The target is an Imm33 domain-containing immunity protein from Actinomycetaceae, or possibly one domain of it. Its binding site spans strands, loops and short stretches of helix, mixing hydrophobic and charged residues. The binder is a nanobody, numbered sequentially rather than by an antibody scheme.

Target: MADTQSPEIPEFIPKSGACLVTNTILSGEGRLKWCVREESARPEDNGWRFFSHIDTDEYLADPSNFTVISFNHAIRIEPAVMGLYDLPVGTDVQLVVDEKGRRFMDNETGDVVIGPSSDGDSPEDTHED

Starting nanobody: EVQLQASGGGFVQPGGSLRLSCAASGANLRLSNKGWFRQAPGKEREFVSAIGPGRENTHYYADSVKGRFTISRDNSKNTVYLQMNSLRAEDTATYYCAWRVLDIWDPGKIYWGQGTQVTVSS

Here is the predicted structure of the unmutated complex.
Amino acid sequence: MADTQSPEIPEFIPKSGACLVTNTILSGEGRLKWCVREESARPEDNGWRFFSHIDTDEYLADPSNFTVISFNHAIRIEPAVMGLYDLPVGTDVQLVVDEKGRRFMDNETGDVVIGPSSDGDSPEDTHED
Amino acid sequence: EVQLQASGGGFVQPGGSLRLSCAASGANLRLSNKGWFRQAPGKEREFVSAIGPGRENTHYYADSVKGRFTISRDNSKNTVYLQMNSLRAEDTATYYCAWRVLDIWDPGKIYWGQGTQVTVSS
Repeated sequence: MADTQSPEIPEFIPKSGACLVTNTILSGEGRLKWCVREESARPEDNGWRFFSHIDTDEYLADPSNFTVISFNHAIRIEPAVMGLYDLPVGTDVQLVVDEKGRRFMDNETGDVVIGPSSDGDSPEDTHED
Repeated sequence: EVQLQASGGGFVQPGGSLRLSCAASGANLRLSNKGWFRQAPGKEREFVSAIGPGRENTHYYADSVKGRFTISRDNSKNTVYLQMNSLRAEDTATYYCAWRVLDIWDPGKIYWGQGTQVTVSS
């Protein structure tokens, strides 16, 4: 599937709707880290909200620091996000990137929800980024 | 439909303690500032305390309650708590929990509980 056949953004998941990201993710200043699925605020909203590892509570309190993007755009920024699409409202996970790859860990339980560490590796208590 | 249920109020003597709880049902409101306001009869509703949604868990307190009140939360129970110690007569009020949505599609939306009475009297 080599070269030039589809140079533009593919539609990874058709009709997957829109989500919110903080502007630090769009600028590249921060890496996508924290992911929450909330109830949809409107028909096109799929409920996903994405935050970078540097976003503070004060930053999050200002609505102008958020941008609506398509879910397919979020996948282009961080491909691991594709695996989140069908997870339910109430999902609250963090992206962990290490030698084993990208995985999502539940912020309440510490369990791996999606990712390569399926053979019993312990989720870490993540006080770190 | 989103509902906030505040509880834990009561009568207490000066110097006593109470713990208020506020639980949400009907929707996931993970991305909200969660907090407490109070109102005594004939007075304006005033800010007491709030906690932010992010990893920092920033805690905010009105000057009148700093050092005496502690806010905390349990996201798995969709609940915020207010531990009130060293209570004084001027803390007598109806305490309301409020959750302010941070979502840009509905900015500034605030959900209010029905309130729980706190009475501090000898």

At the outset, the nanobody's CDR1 loop lies against target Trp34, Val36 and Phe51, CDR2 hydrogen-bonds to target Asp57, and CDR3 covers target Leu20, Pro63, Phe66 and Val68. Each candidate makes substitutions in the parent, the best nanobody so far. Every structure and every effect on binding here is computed, not measured.

## Candidate 1

What happens to binding on changing asparagine 28 to threonine?

Prediction: Binding stays put, and the parent remains. In CDR1, Asn28 only grazes target Glu38, Glu39, Val89 and Gly90, so there is probably little to lose when threonine makes no lasting contact.

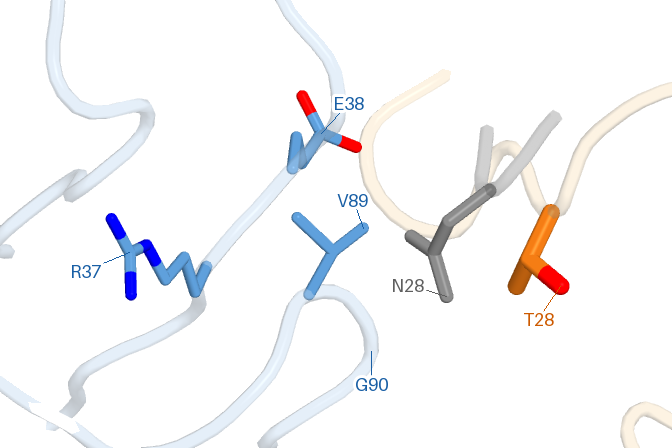
Asparagine 28 to threonine near target Glu38 and Val89, with the old side chain gray, the new one orange and target residues blue. Only one of the repeated predictions is pictured each time, with dashes for its possible hydrogen bonds; only those that persist from model to model count as bonds in the text.

## Candidate 2

How does a candidate with threonine 58 to aspartate and leucine 102 to tryptophan compare with the parent?

Prediction: It falls far short, with no reliable binding pose. The parent's Thr58 hydrogen-bonds to target Asp57, which could repel an aspartate. Tryptophan may also be too bulky where Leu102 meets target Leu60.

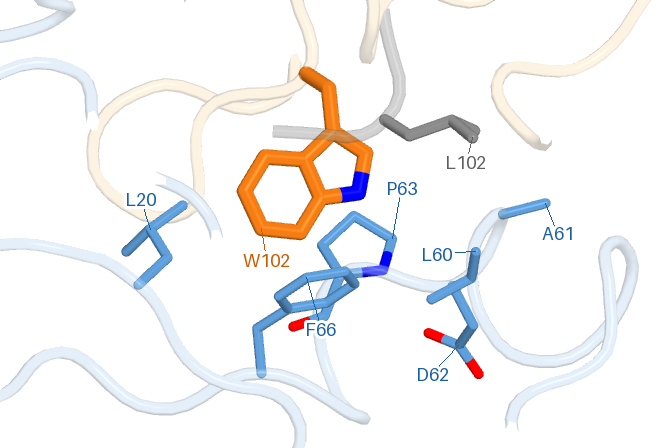
Leucine 102 to tryptophan near target Leu60, Pro63 and Phe66.

## Candidate 3

Is complex formation favored or disfavored by glycine 54 to leucine with threonine 58 to aspartate?

Prediction: Strongly disfavored, and the pose is uncertain. Both original CDR2 residues hydrogen-bond to target Asp57. Added bulk or added negative charge could disrupt that arrangement, but neither is tested alone here.

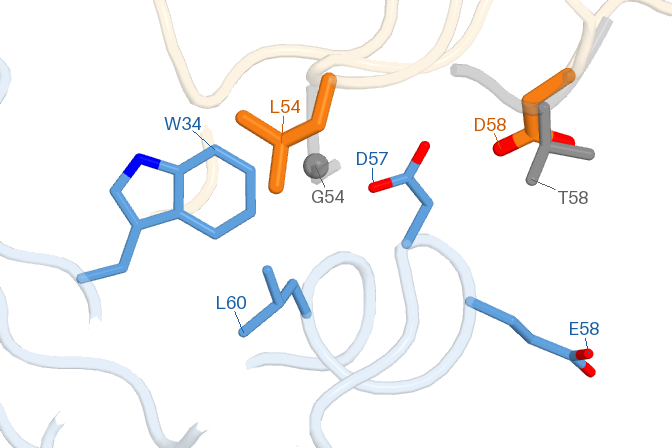
Glycine 54 to leucine and threonine 58 to aspartate near target Trp34 and Asp57.

## Candidate 4

Does the nanobody bind more tightly with leucine 31 to tyrosine and glycine 54 to tyrosine?

Prediction: No, binding is much weaker, with no dependable pose. Leu31 nestles among target Trp34, Val36, Glu38, Arg49 and Phe51, while Gly54 lies close against target Asp57. Either place may lack room for tyrosine.

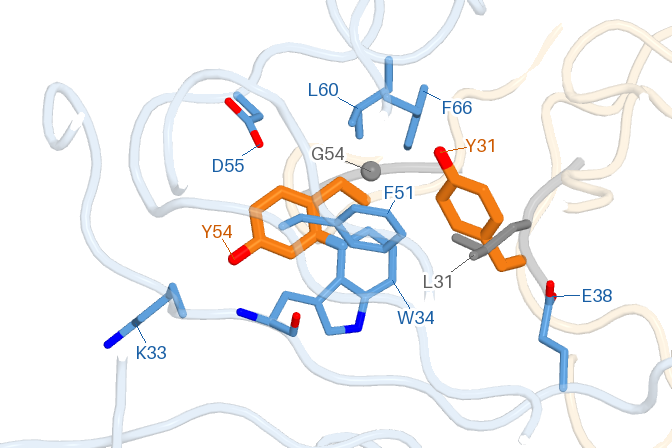
Leucine 31 to tyrosine and glycine 54 to tyrosine near target Trp34 and Phe51.

## Candidate 5

What happens to binding with glycine 54 to glutamate and isoleucine 104 to threonine?

Prediction: Binding drops sharply, and no clear pose emerges. Glutamate would bring negative charge toward target Asp57. Threonine is smaller and more polar than Ile104, and probably suits the hydrophobic patch of target Leu20, Pro63, Phe66 and Val68 less well.

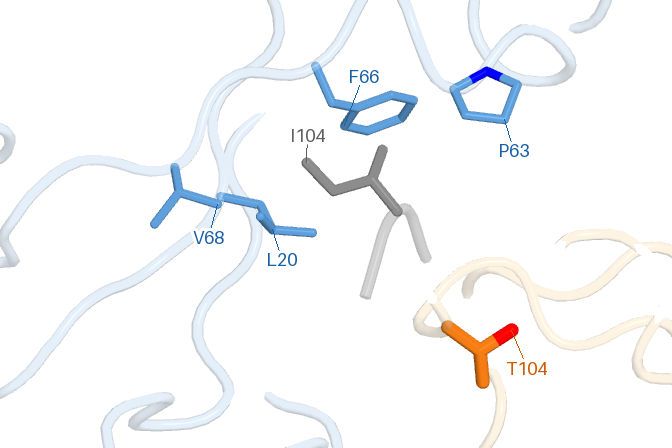
Isoleucine 104 to threonine, overlaid on the parent's pose, near target Leu20, Pro63, Phe66 and Val68.

## Candidate 6

How does alanine 27 to valine compare with the parent in affinity?

Prediction: It matches closely and is not kept. Both side chains rest against target Glu39, so the extra methyl groups apparently add little. Nearby, binder Leu31 trades target Trp34 and Glu38 for Phe66.

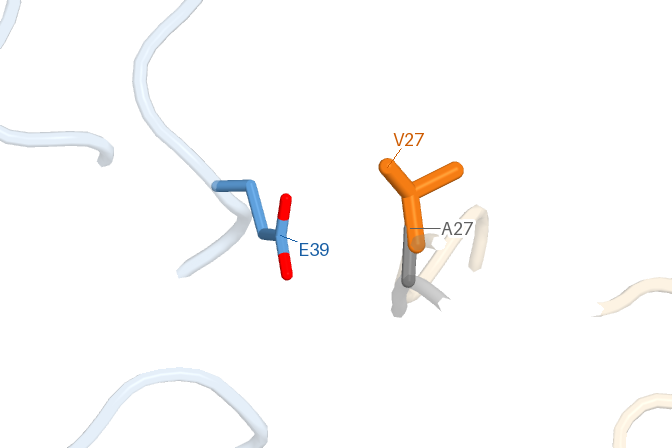
Alanine 27 to valine beside target Glu39.

## Candidate 7

Is complex formation favored by leucine 29 to arginine, glutamate 56 to tyrosine and proline 107 to threonine?

Prediction: Disfavored, with the pose in doubt. The parent's Leu29 hardly reaches the target, Glu56 touches target Thr56, and Pro107 meets target Pro63. Tyrosine removes a charge near target Asp57 and Glu58, but any benefit seems outweighed, perhaps by losing proline's rigidity in CDR3.

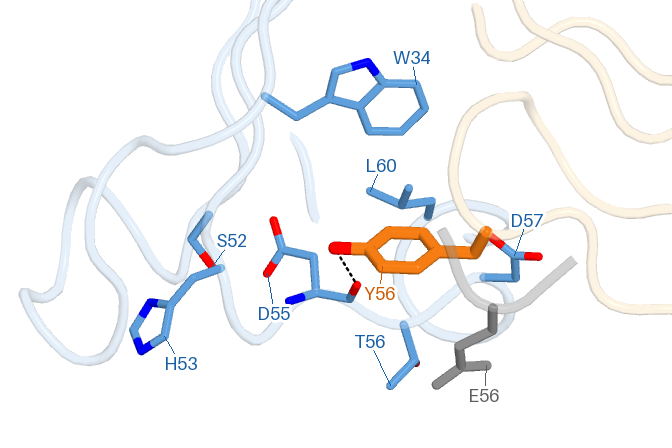
Glutamate 56 to tyrosine near target Thr56 and Asp57.

## Candidate 8

Does the nanobody bind more tightly with asparagine 33 to glycine and arginine 55 to leucine?

Prediction: Yes, and this becomes the parent. Arg55 only skims target Lys33, Asp57 and Gln94, whereas leucine lies against target Trp34, a natural hydrophobic partner. Gly33 gives up a faint contact with target Ala61, and binder Asn28 now engages target Glu38 and Glu39. Leucine is a plausible source of the gain, but is not isolated.

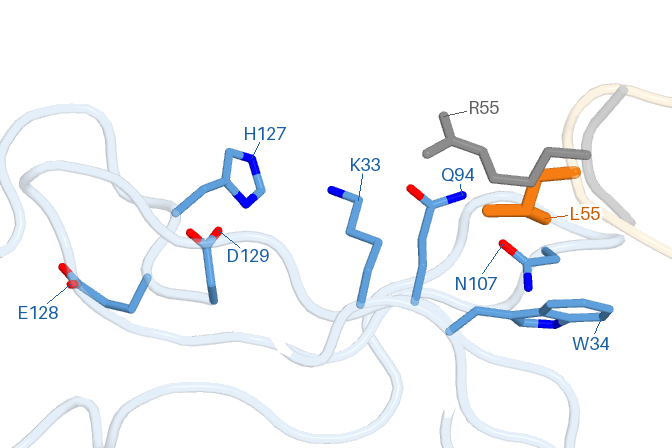
Arginine 55 to leucine near target Lys33, Trp34 and Gln94.

## Candidate 9

What happens to binding with asparagine 28 to threonine in this parent?

Prediction: Binding stays put, so the parent stands. Threonine loses Asn28's contacts with target Glu38 and Glu39, including a hydrogen bond to the Glu39 backbone, which suggests they are dispensable.

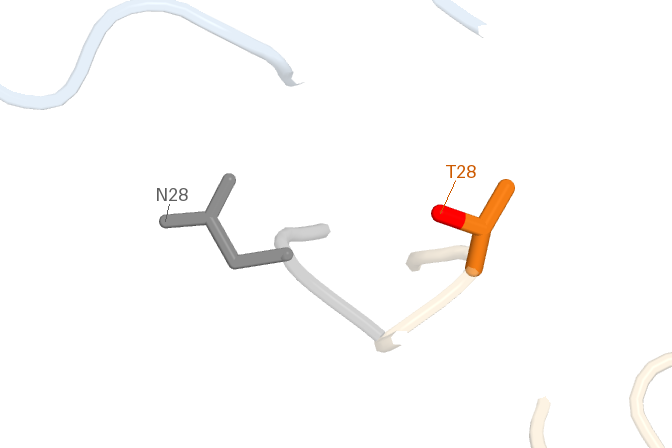
Asparagine 28 to threonine, with the old binder overlaid on the new pose and no target residue close enough to draw.

## Candidate 10

How does lysine 109 to leucine compare with the parent in affinity?

Prediction: It outperforms the parent and replaces it. Neither residue at this CDR3 position steadily touches the target. Binder Leu102 regains target Leu60 while Asn28 lets go of target Glu38 and Glu39, but these shifts do not clearly explain the gain.

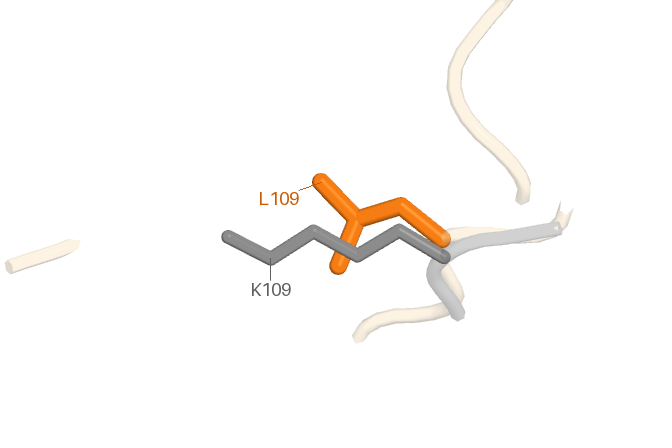
Lysine 109 to leucine, with no target residue close enough to draw.

## Candidate 11

Is complex formation favored by asparagine 28 to threonine with proline 53 to phenylalanine?

Prediction: Strongly disfavored. Thr28 stays off the target. Where Pro53 rests on target Asp57, Phe53 bonds to it through the backbone and reaches target Leu60. However, binder Arg30 loses target Trp34, and binder Glu56 loses target Thr56 and its hydrogen bond to the Asp57 backbone.

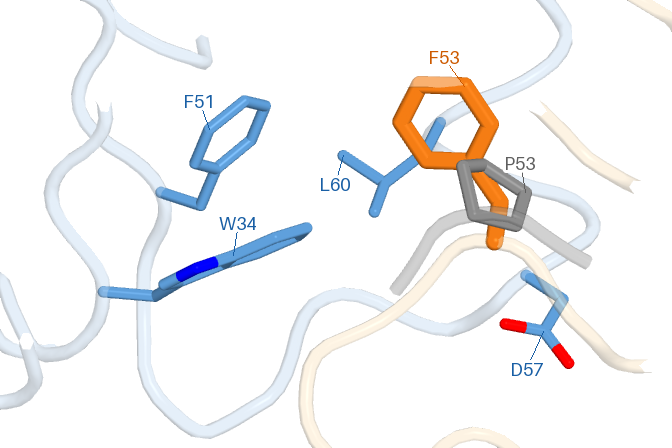
Proline 53 to phenylalanine near target Trp34, Phe51, Asp57 and Leu60.

## Candidate 12

Does the nanobody bind more tightly with glutamate 56 to glycine, leucine 102 to aspartate and isoleucine 104 to methionine?

Prediction: No, binding is far weaker, with no trustworthy pose. Glycine removes the side chain lying against target Thr56 and Asp57, aspartate would put charge beside target Leu60, and methionine may fit the patch around target Phe66 differently. Any could contribute.

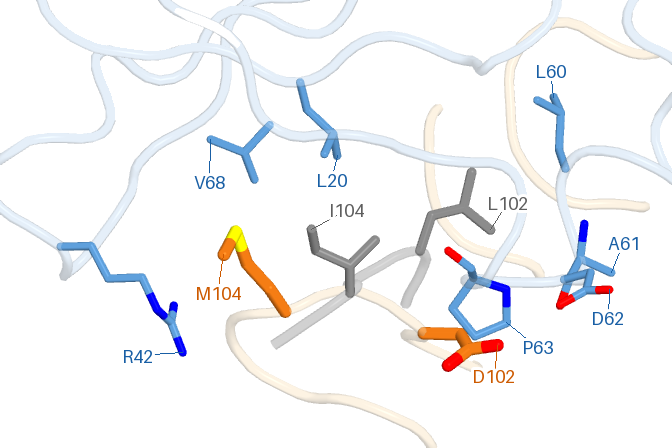
Isoleucine 104 to methionine and leucine 102 to aspartate, overlaid on the parent's pose, near target Leu20, Leu60 and Pro63.

## Candidate 13

What happens to binding with proline 53 to phenylalanine alone?

Prediction: Binding decreases greatly. Phe53 again contacts target Asp57 and Leu60, and binder Glu56 again loses its hold on target Thr56 and the Asp57 backbone. In this parent, the ring seems to unsettle CDR2, which could also account for candidate 11.

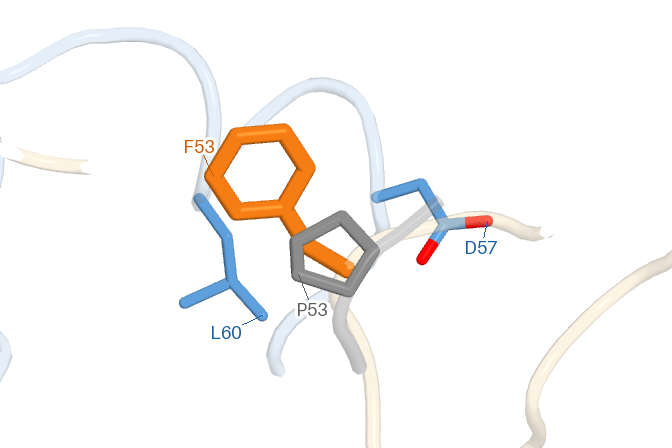
Proline 53 to phenylalanine beside target Asp57 and Leu60.

## Candidate 14

How does a candidate with glycine 54 to glutamine, leucine 55 to tyrosine and leucine 102 to proline compare with the parent?

Prediction: It falls far short, without a credible pose. The original residues contact target Asp57, Trp34 and Leu60, respectively. Larger side chains may crowd CDR2, and proline may distort CDR3.

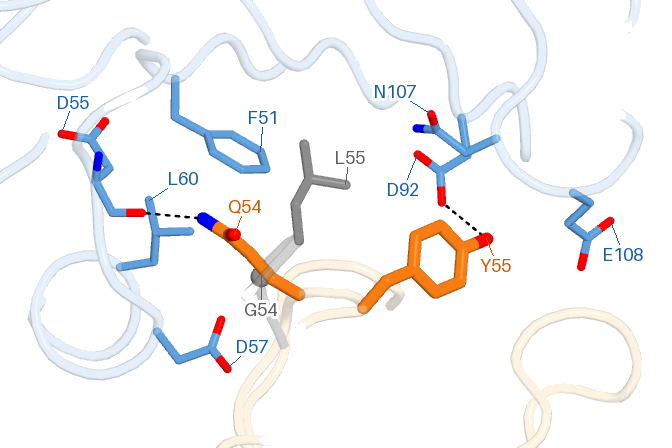
Leucine 55 to tyrosine and glycine 54 to glutamine near target Phe51, Asp57 and Asp92.

## Candidate 15

Is complex formation favored by leucine 31 to methionine, glutamate 56 to asparagine and isoleucine 104 to leucine?

Prediction: Strongly disfavored. Met31 keeps target Trp34 and Phe51 and gains Glu38, but loses Val36 and Arg49. Asn56 sheds glutamate's charge, yet loses its hydrogen bond and only brushes target Asp57. Leu104 keeps isoleucine's partners, so the other two substitutions are likelier causes.

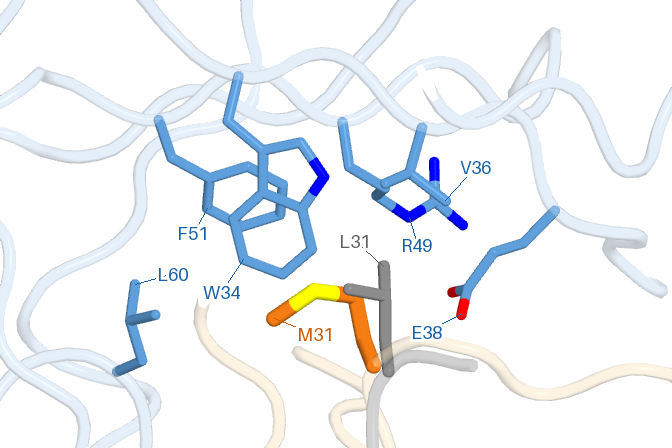
Leucine 31 to methionine among target Trp34, Val36, Arg49 and Phe51.

## Candidate 16

Does the nanobody bind more tightly with asparagine 28 to threonine, glycine 33 to asparagine and proline 53 to phenylalanine?

Prediction: Yes, and it becomes the parent. Thr28 makes no lasting contact. Phe53 now fits against target Trp34, Phe51 and Leu60, a hydrophobic setting suited to its ring, and bonds to target Asp57 through its backbone. The only difference from candidate 11 is the restored Asn33. Since it merely grazes target Ala61, it may act indirectly, helping to seat the ring.

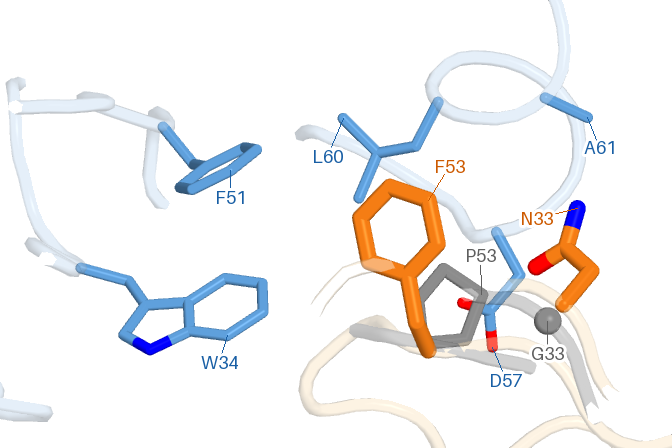
Proline 53 to phenylalanine and glycine 33 to asparagine near target Trp34, Phe51, Leu60 and Ala61.

## Candidate 17

What happens to binding with glycine 54 to methionine?

Prediction: Binding decreases, and the parent stays. Methionine keeps the backbone bond to target Asp57 and adds contacts including target Trp34 and Leu60, but binder Glu56 loses target Thr56 and the Asp57 backbone. A side chain here appears to displace its neighbors, which fits the other replacements of Gly54.

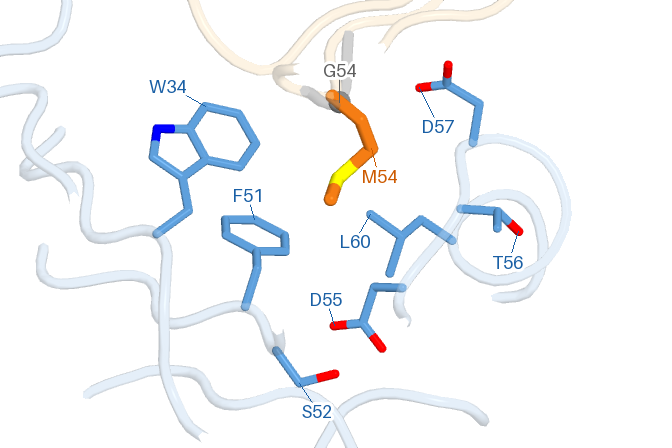
Glycine 54 to methionine near target Trp34, Thr56, Asp57 and Leu60.

## What the target wants

Candidate 16 is the best design, predicted to bind far better than the start, with a confidently modelled interface. It carries asparagine 28 to threonine, proline 53 to phenylalanine, arginine 55 to leucine and lysine 109 to leucine.

Final nanobody: EVQLQASGGGFVQPGGSLRLSCAASGATLRLSNKGWFRQAPGKEREFVSAIGFGLENTHYYADSVKGRFTISRDNSKNTVYLQMNSLRAEDTATYYCAWRVLDIWDPGLIYWGQGTQVTVSS

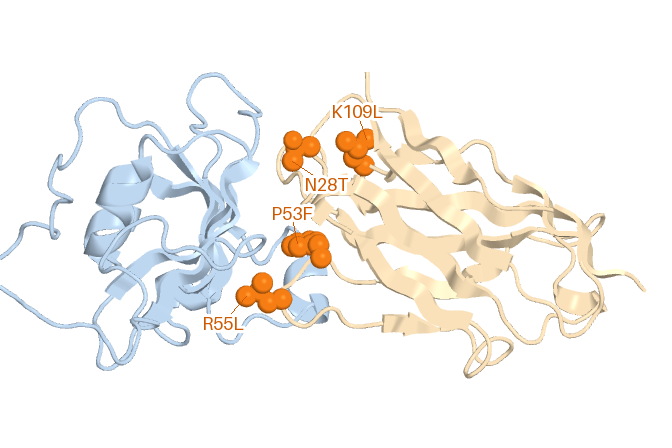
The final complex, with the target pale blue, the binder pale orange and side chains that differ from the start as orange spheres.

The predictions favor hydrophobic side chains around target Trp34 and Phe51: binder Leu31, Leu55 and Phe53, the last succeeding only alongside Asn33. Binder Arg30 adds a salt bridge to target Asp92. In CDR3, the favored design keeps nonpolar Leu102, Ile104, Trp105 and Pro107 over target Leu20, Pro63, Phe66 and Val68. Leucine is preferred to lysine at binder position 109, for unclear reasons, while positions 27 and 28 tolerate the small changes tried.

Target Asp57 anchors CDR2 through hydrogen bonds from binder residues 53, 54, 56, 57 and 58. The predictions favor keeping Gly54, Thr58 and Glu56, despite that glutamate's like charge. They argue against a side chain at position 54, and against extra contacts that cost Glu56 its hold. On weaker evidence from combined substitutions, they also discourage aspartate at 58, replacing Leu31, and charged or polar residues at 102 and 104.